# Fitting a minibinder to CopZ, swap by swap

How does a small protein grip a surface that is part oily, part polar and part charged? This site on the copper resistance protein CopZ sets methionines and alanines among acidic and basic side chains, on strands flanked by polar loops. Covering the nonpolar parts can pay, but any polar group stripped of water along the way needs a new partner.

The target sequence: MRRVAATALLAAGALALAGCGTGSDSGSGSGSGDSGADLSVSGAYMPQPVSDSMAAGFLTVTNDGDEAAELTSITSQIGQVTLHETVDSAMREMTDAEVPAHGRLVFESGANHLMFEKLKRKPKQGETVEIELHFAGTDPVTVEMPVKPATYRPASGH

The starting minibinder, 88 residues long: SLEELVRSSVAKGFEVSESDILSVEIERLKDDENDEDYYGIEVKLRKPPKKVRPPKSLPPFEGPPLNVLYYEGILTFELPYSDELENQ

Co-folded model of the target and the binder:
Amino acid sequence: MRRVAATALLAAGALALAGCGTGSDSGSGSGSGDSGADLSVSGAYMPQPVSDSMAAGFLTVTNDGDEAAELTSITSQIGQVTLHETVDSAMREMTDAEVPAHGRLVFESGANHLMFEKLKRKPKQGETVEIELHFAGTDPVTVEMPVKPATYRPASGH
Amino acid sequence: SLEELVRSSVAKGFEVSESDILSVEIERLKDDENDEDYYGIEVKLRKPPKKVRPPKSLPPFEGPPLNVLYYEGILTFELPYSDELENQ
Repeated sequence: MRRVAATALLAAGALALAGCGTGSDSGSGSGSGDSGADLSVSGAYMPQPVSDSMAAGFLTVTNDGDEAAELTSITSQIGQVTLHETVDSAMREMTDAEVPAHGRLVFESGANHLMFEKLKRKPKQGETVEIELHFAGTDPVTVEMPVKPATYRPASGH
Repeated sequence: SLEELVRSSVAKGFEVSESDILSVEIERLKDDENDEDYYGIEVKLRKPPKKVRPPKSLPPFEGPPLNVLYYEGILTFELPYSDELENQ
């Protein structure tokens, strides 16, 4: 350690002694709230829905931060959004979804997906659907989902 | 008929009994990016399929089902359009 740190920074040190009287603030890690998750969204799209009343959506949430983040809800102007998972070949609604530290939460065809219900309008190819992902303890992330033909394959790009 | 083909294909590919397939709705849709048609298919099931994982093929249709979704009794997916299947 030092060292360098010694730096003097330690100089820091200077400190601290005076701060010692405020040592009761040792639990004041309150200032570290922004060292947690580091979230980004990629690959968002919506296949043009088969149904007039529900649609699917796919995306990947990546967390480059040191703390997991919990996706608590997704909102959209075109309808209600729920999260669904596939467990052992069965699909069920997710109540909460975690994005692991240094990990990803993936929504892709045949696995986890977003479900849009009670659509106010049927999205069509070429349109964009805006969604807002809400996470516990962080600001929401706004994402634009292009509406794609059902034959769209993001992995192959064709 | 096209409905009968979808029923038998779903039963085999998703491993469900045909008696558990309550209804099939088929819509011919257009891929505006490629100017090609495809089928949008909605299937109502009495109980969950044993596998919702996309099967690699769904004969007699030419390709695998795309965008396979299942929620509370409703299974949806898309298939490539086929003139031959329409004209049976």

All structures here are computed models, and every outcome is a prediction drawn from them, not a measurement. Each mutant carries one or more swaps in the binder and is built from, and compared with, the running best.

## 1. p.Asp31Leu

Asp31, in the binder's first strand, rests on target Pro149 and hydrogen-bonds to target Thr151. Can you tell me whether p.Asp31Leu damages the interface?

Yes, predicted binding suffers, and the starting design stays. Leucine cannot make that hydrogen bond, which may matter, but the mutant's placement is too uncertain to reveal its contacts.

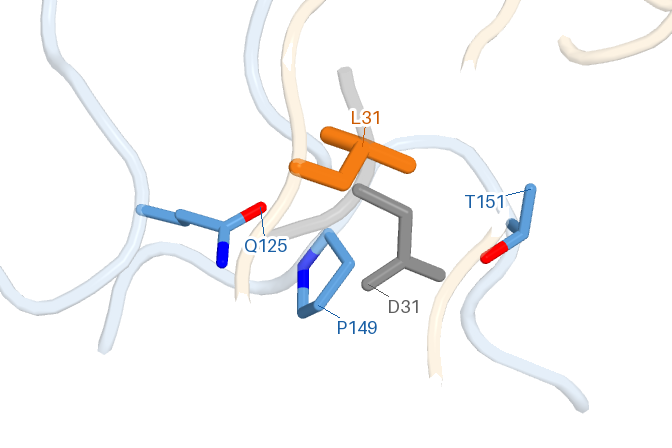
The p.Asp31Leu swap, with the old side chain gray, the new one orange and target Gln125, Pro149 and Thr151 blue. Here and below, any dashes link polar atoms that lie close in one sampled model; some don't hold up in repeat predictions, and the text doesn't count them.

## 2. p.Tyr71Ser

Tyr71, in the binder's third strand, lies against target Glu117. Is the effect of p.Tyr71Ser on affinity positive, negative or null?

Strongly positive in the prediction, and this mutant becomes the running best. Ser71 hydrogen-bonds to target Glu117. Binder Val52 shifts its backbone hydrogen bond from target Ser89 to Met91, and binder Arg53 meets target Ala90. A hydroxyl without the bulky ring probably satisfies the carboxylate while letting the binder settle differently.

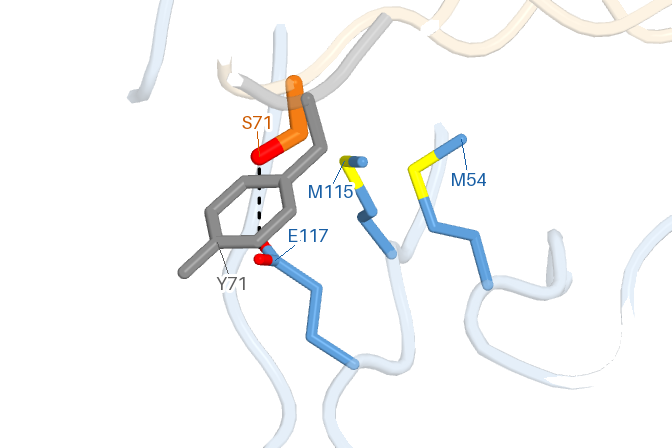
The p.Tyr71Ser swap near target Met54, Met115 and Glu117, with the old binder laid onto the new pose.

## 3. p.Val68Trp

Val68, in a binder loop, touches target Met91. What does p.Val68Trp do to affinity?

It lowers predicted affinity, so valine stays. Trp68 still contacts target Met91, but binder Pro54 leaves that methionine for target Ser89. The large ring may crowd the proline out.

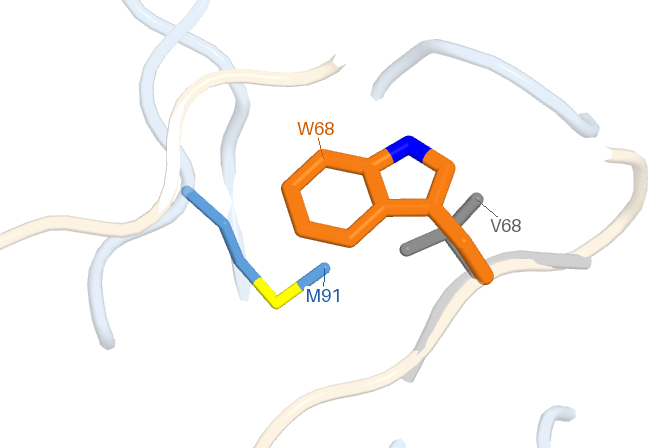
The p.Val68Trp swap beside target Met91.

## 4. p.Asp31His

Binder Asp31 still engages target Pro149 and Thr151. In deciding what to keep, should we expect p.Asp31His to bind worse than the running best?

Yes, it should bind worse, and it is dropped. Histidine touches both residues and keeps the hydrogen bond, yet binder Asp32 loses target Gln125 and binder Glu33 loses target Pro149. The bond alone seems insufficient; aspartate's size or charge may help position its neighbours.

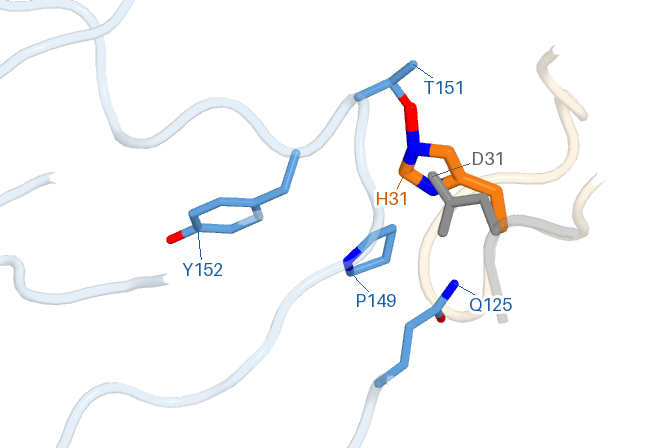
The p.Asp31His swap with target Gln125, Pro149, Thr151 and Tyr152.

## 5. p.Tyr70Phe

Tyr70, in the binder's third strand, only grazes target Met91 and Met115. Good or bad for binding: p.Tyr70Phe?

Neither, by prediction, and tyrosine stays. Phenylalanine brushes the same pair and target Met54, suggesting that the hydroxyl adds little.

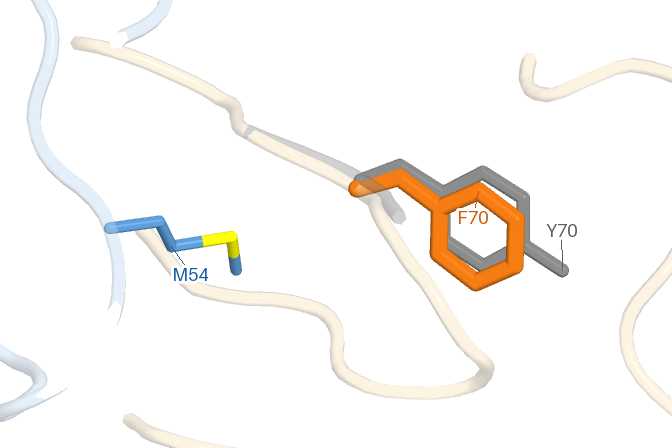
The p.Tyr70Phe swap near target Met54.

## 6. p.Leu69Arg

Leu69, in the binder's third strand, nestles against target Met54, Ala55, Ala56 and Met115. Does p.Leu69Arg damage the interface?

Yes, predicted binding suffers badly, so leucine stays. Arginine retains only target Met54 and Ala56, and binder Thr76 loses target Val50. This nonpolar patch probably offers little to repay stripping water from a charged group.

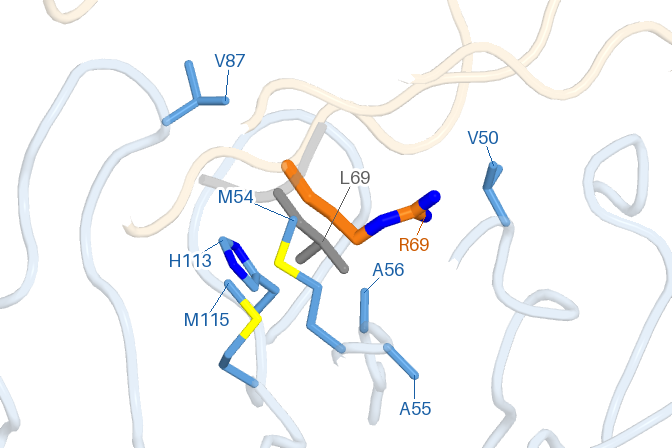
The p.Leu69Arg swap among target residues including Val50, Met54, Ala55, Ala56 and Met115.

## 7. p.Leu29Lys + p.Pro54Gly

In the binder, first-strand Leu29 has no lasting target contact, while loop residue Pro54 rests on target Met91. Is the effect of p.Leu29Lys + p.Pro54Gly positive, negative or null?

Strongly negative in the model, and both are dropped. Lys29 sits near the like charge of target Lys122, Gly54 holds no steady contact, and binder Lys30 and Asp32 lose their backbone hydrogen bonds to target Gln125. Repulsion, a floppier loop or both could be responsible.

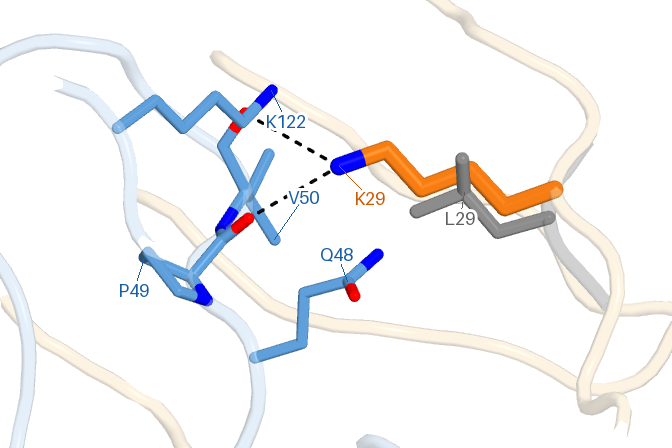
The p.Leu29Lys swap with target Gln48, Pro49, Val50 and Lys122.

## 8. p.Glu78Asn

Glu78, in the binder's fourth strand, lies against target Val50 and Ala150. What does p.Glu78Asn do to affinity?

It raises predicted affinity, giving a new running best. Asn78 keeps only target Ala150, while binder Glu27 regains the salt bridge to target Lys122 seen in the starting design. A shorter, neutral side chain plausibly suits these nonpolar neighbours better than a carboxylate.

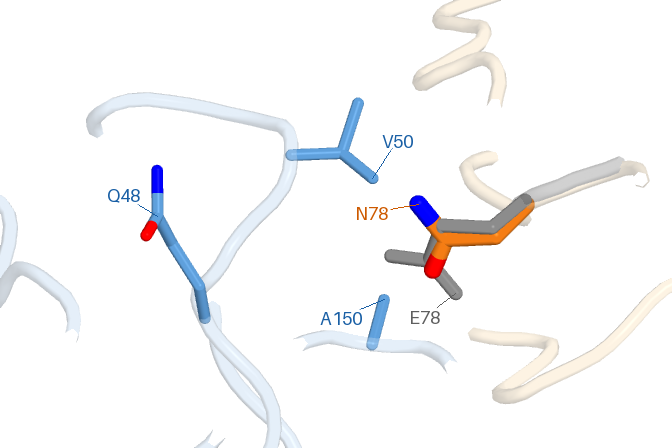
The p.Glu78Asn swap beside target Gln48, Val50 and Ala150.

## 9. p.Asp31Glu + p.Leu69His

Binder Asp31 meets target Pro149 and Thr151, and binder Leu69 covers the patch around target Ala56. Should p.Asp31Glu + p.Leu69His bind worse than the running best?

Yes, it is predicted to bind far worse and is discarded. No reliable pose emerges, so contacts cannot explain why. Both positions have already proved sensitive, and either the longer acid or the more polar ring might be at fault.

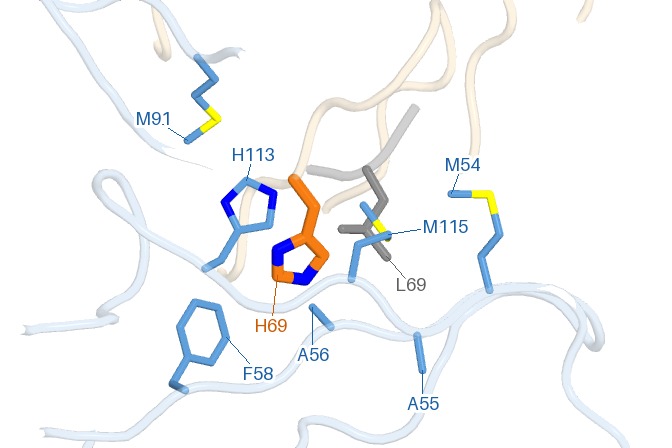
The p.Leu69His swap among target residues including Met54, Ala55, Ala56 and Met115.

## 10. p.Ile74Trp

Ile74, in the binder's fourth strand, presses on target Met54. Good or bad for binding: p.Ile74Trp?

Bad, the model predicts, so isoleucine stays. Tryptophan hardly reaches that methionine. Binder Glu42 gains target Val50 and Ser51, but binder Asp32 loses its hydrogen bond to target Gln125, binder Glu33 its salt bridge to target Lys148, and binder Val68 its contact with target Met91. The added bulk seems to shift the binder.

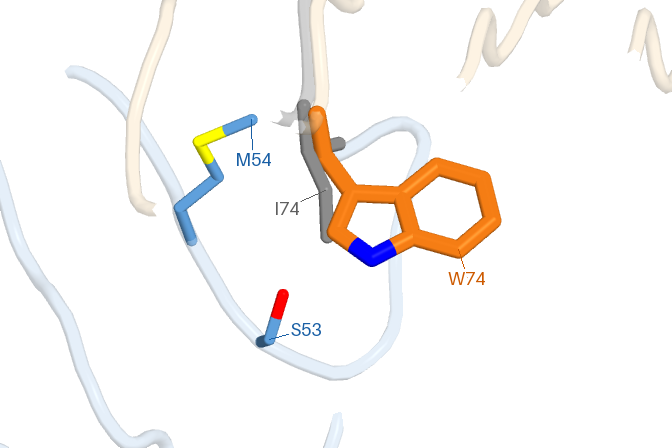
The p.Ile74Trp swap near target Ser53 and Met54.

## 11. p.Ser71Asp

Binder Ser71 hydrogen-bonds to target Glu117. Can you tell me whether p.Ser71Asp harms the interface?

Yes, modelled binding falls sharply, and serine stays. Asp71 touches target Met115 but puts a negative charge beside target Glu117, and binder Lys30 and Asp32 lose their backbone bonds to target Gln125. Trading a hydrogen bond for repulsion is the likely cause.

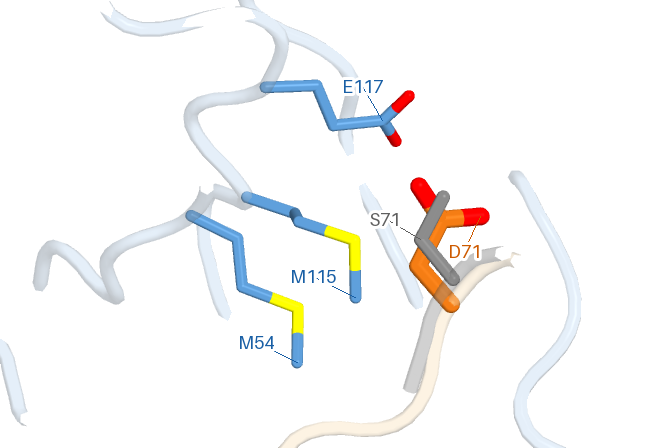
The p.Ser71Asp swap with target Met54, Met115 and Glu117.

## 12. p.Arg53Met

Arg53, in a binder loop, lies along target Ser89 and Ala90. Is the effect of p.Arg53Met positive, negative or null?

Negative in the prediction, so arginine remains. Methionine touches only target Ser89, and the backbone bond between binder Val52 and target Met91 disappears. Arginine may help keep this loop aligned with the target.

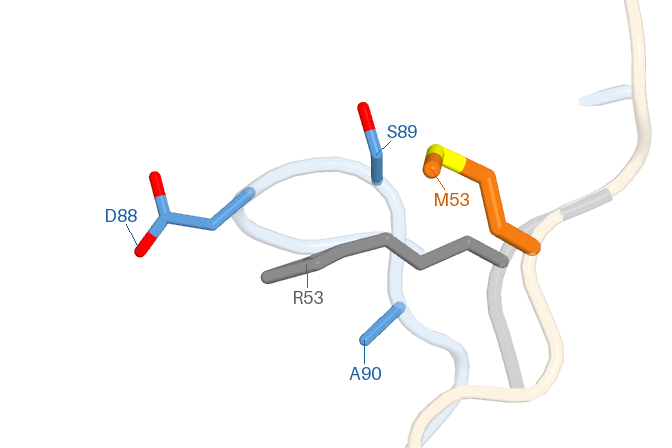
The p.Arg53Met swap beside target Asp88, Ser89 and Ala90.

## 13. p.Lys30His

Lys30, in the binder's first strand, hydrogen-bonds through its backbone to target Gln125. What does p.Lys30His do to affinity?

Nothing meaningful; predicted affinity holds steady, and lysine stays. Histidine makes the same backbone bond, which probably explains why the change matters so little.

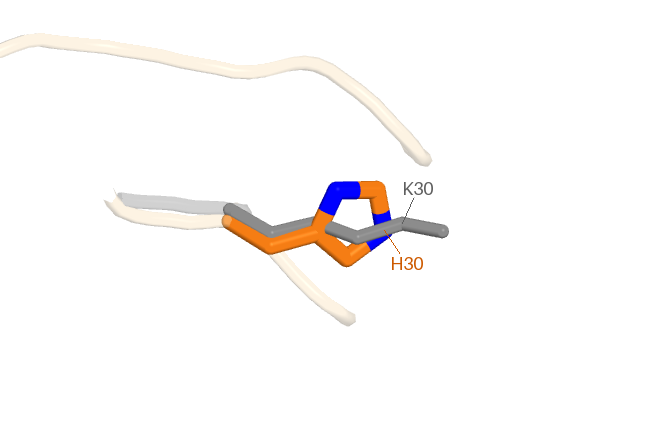
The p.Lys30His swap, with no target residue near enough to be drawn.

## 14. p.Glu42Gln + p.Val52Ala

Glu42, in the binder's second strand, skims target Val50 and Ser51, while binder loop residue Val52 pairs backbone to backbone with target Met91. Should we expect p.Glu42Gln + p.Val52Ala to bind worse than the running best?

Yes, predicted binding is weaker, and neither swap is kept. Gln42 skims the same residues, but Ala52 rests on target Ala90 without the backbone bond. Binder Lys51 and Arg53 lose that alanine, the arginine gains target Thr86, and binder Asp32 loses its bond to target Gln125. The rearranged loop is a plausible cause, though neither swap is tested alone.

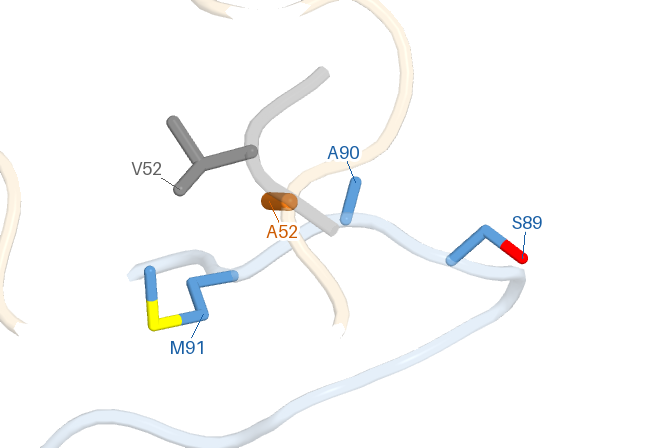
The p.Val52Ala swap with target Ser89, Ala90 and Met91.

## 15. p.Ile41Phe + p.Asn78Ser

Ile41, in the binder's second strand, just reaches target Val50, and binder Asn78 rests on target Ala150. Good or bad for binding: p.Ile41Phe + p.Asn78Ser?

Good, by prediction, and the pair joins the running best. Both new residues lightly touch target Val50, and the serine also grazes target Ala150. Binder Tyr38 gains target Pro149, and binder Asn67 gains a hydrogen bond to target Ser109. The benefit may come from better seating nearby, but it cannot be assigned to either swap.

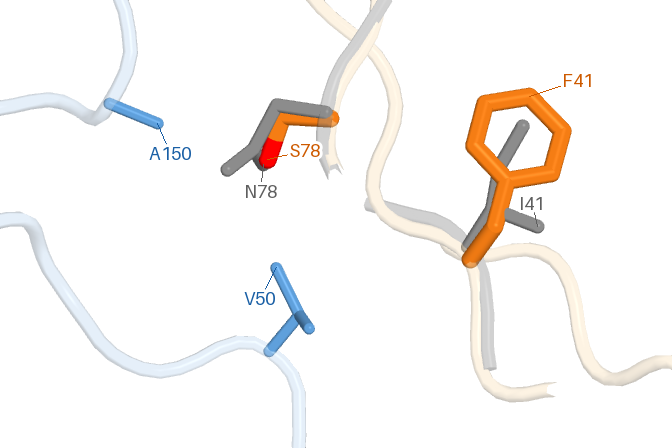
The p.Ile41Phe + p.Asn78Ser swaps near target Val50 and Ala150.

## 16. p.Asp32Glu

Asp32, in a binder loop, leans on target Gln125 and hydrogen-bonds to it through the backbone. Does p.Asp32Glu damage the interface?

No, binding is expected to hold, and the running best is unchanged. Glutamate keeps the charge and both contacts, so its extra length appears harmless.

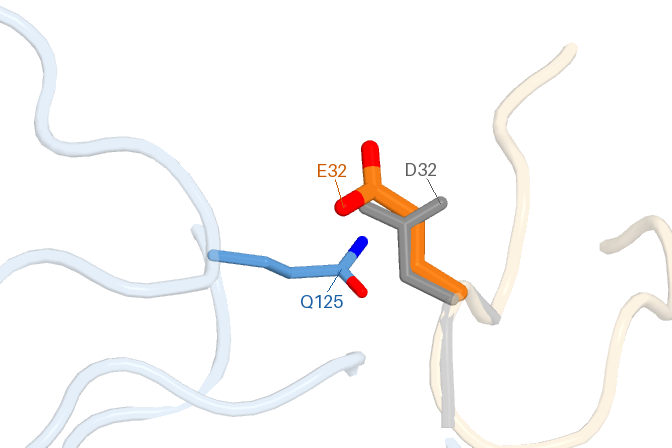
The p.Asp32Glu swap beside target Gln125.

## 17. p.Glu42Leu

Binder Glu42 now has only a glancing contact with target Ser51. Is the effect of p.Glu42Leu positive, negative or null?

Null in the model, so glutamate stays. Leucine sits more fully against that serine, and binder Glu72 is no longer close to the like charge of target Glu117. These apparent gains bring no clear benefit, and the contacts do not say why.

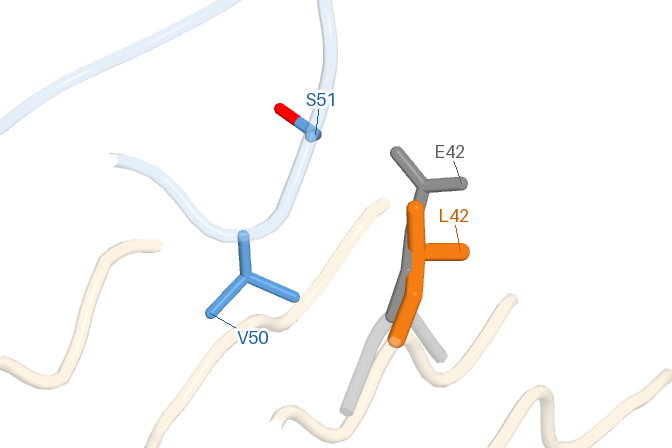
The p.Glu42Leu swap with target Val50 and Ser51.

## 18. p.Glu27Lys

Glu27, in the binder's first strand, forms a salt bridge with target Lys122. What does p.Glu27Lys do to affinity?

Nothing meaningful; computed affinity stays about level, and glutamate is retained. The new lysine lies near the positive charge of target Lys122 but hydrogen-bonds to the backbone of target Val50. That bond may offset the loss, or the bridge may be worth little.

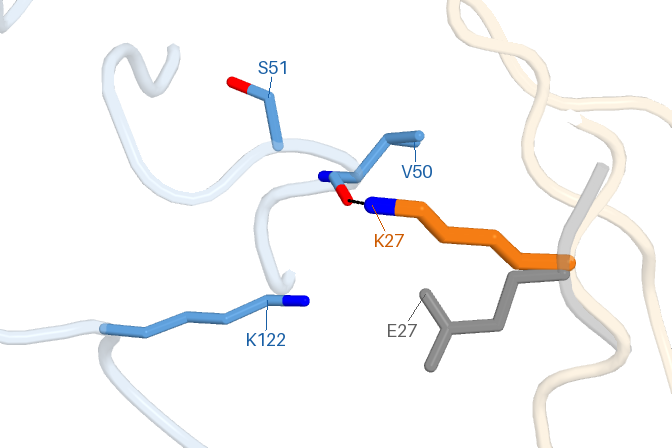
The p.Glu27Lys swap near target Val50, Ser51 and Lys122.

## Which design comes out best?

Mutant 15 does, and it is predicted to bind far better than the start, with a confidently modelled interface. It carries p.Ile41Phe + p.Tyr71Ser + p.Glu78Ser, the last reached by way of asparagine.

Its sequence: SLEELVRSSVAKGFEVSESDILSVEIERLKDDENDEDYYGFEVKLRKPPKKVRPPKSLPPFEGPPLNVLYSEGILTFSLPYSDELENQ

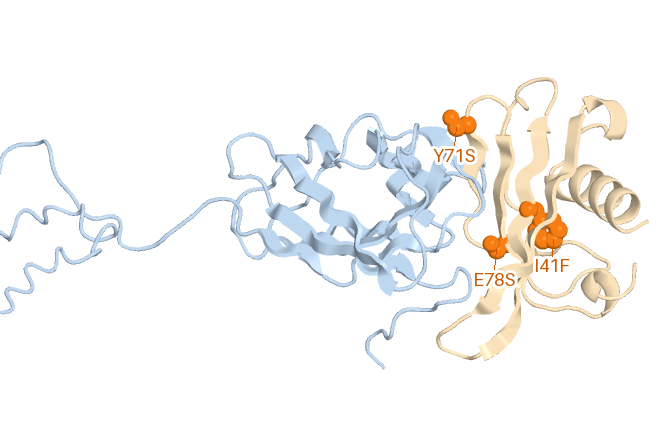
The whole final complex, with the target pale blue, the binder pale orange and the side chains that differ from the start as orange spheres.

## What does this target want from a binder?

The predictions favor moderately sized nonpolar side chains over the target's methionines: binder Leu69 on target Met54, Ala55, Ala56 and Met115, binder Ile74 on target Met54, and binder Val68, probably with its partner Pro54, on target Met91. Beside this patch, they favor a small hydrogen-bond donor, binder Ser71, facing target Glu117, and a short, neutral residue at binder position 78.

Around the edges, the models prefer binder Asp31 against target Pro149 and Thr151, and binder Arg53 along target Ser89 and Ala90. Backbone bonds also seem worth preserving, from binder Val52 to target Met91 and from binder positions 30 and 32 to target Gln125, since weaker mutants often lose one or more.

The predictions argue against arginine at binder position 69, an acid or a bulky ring at 71, tryptophan at 68 or 74, and leucine or histidine at 31. Binder positions 27, 30, 32, 42 and 70 tolerate the single swaps tried and look like the freest places to vary.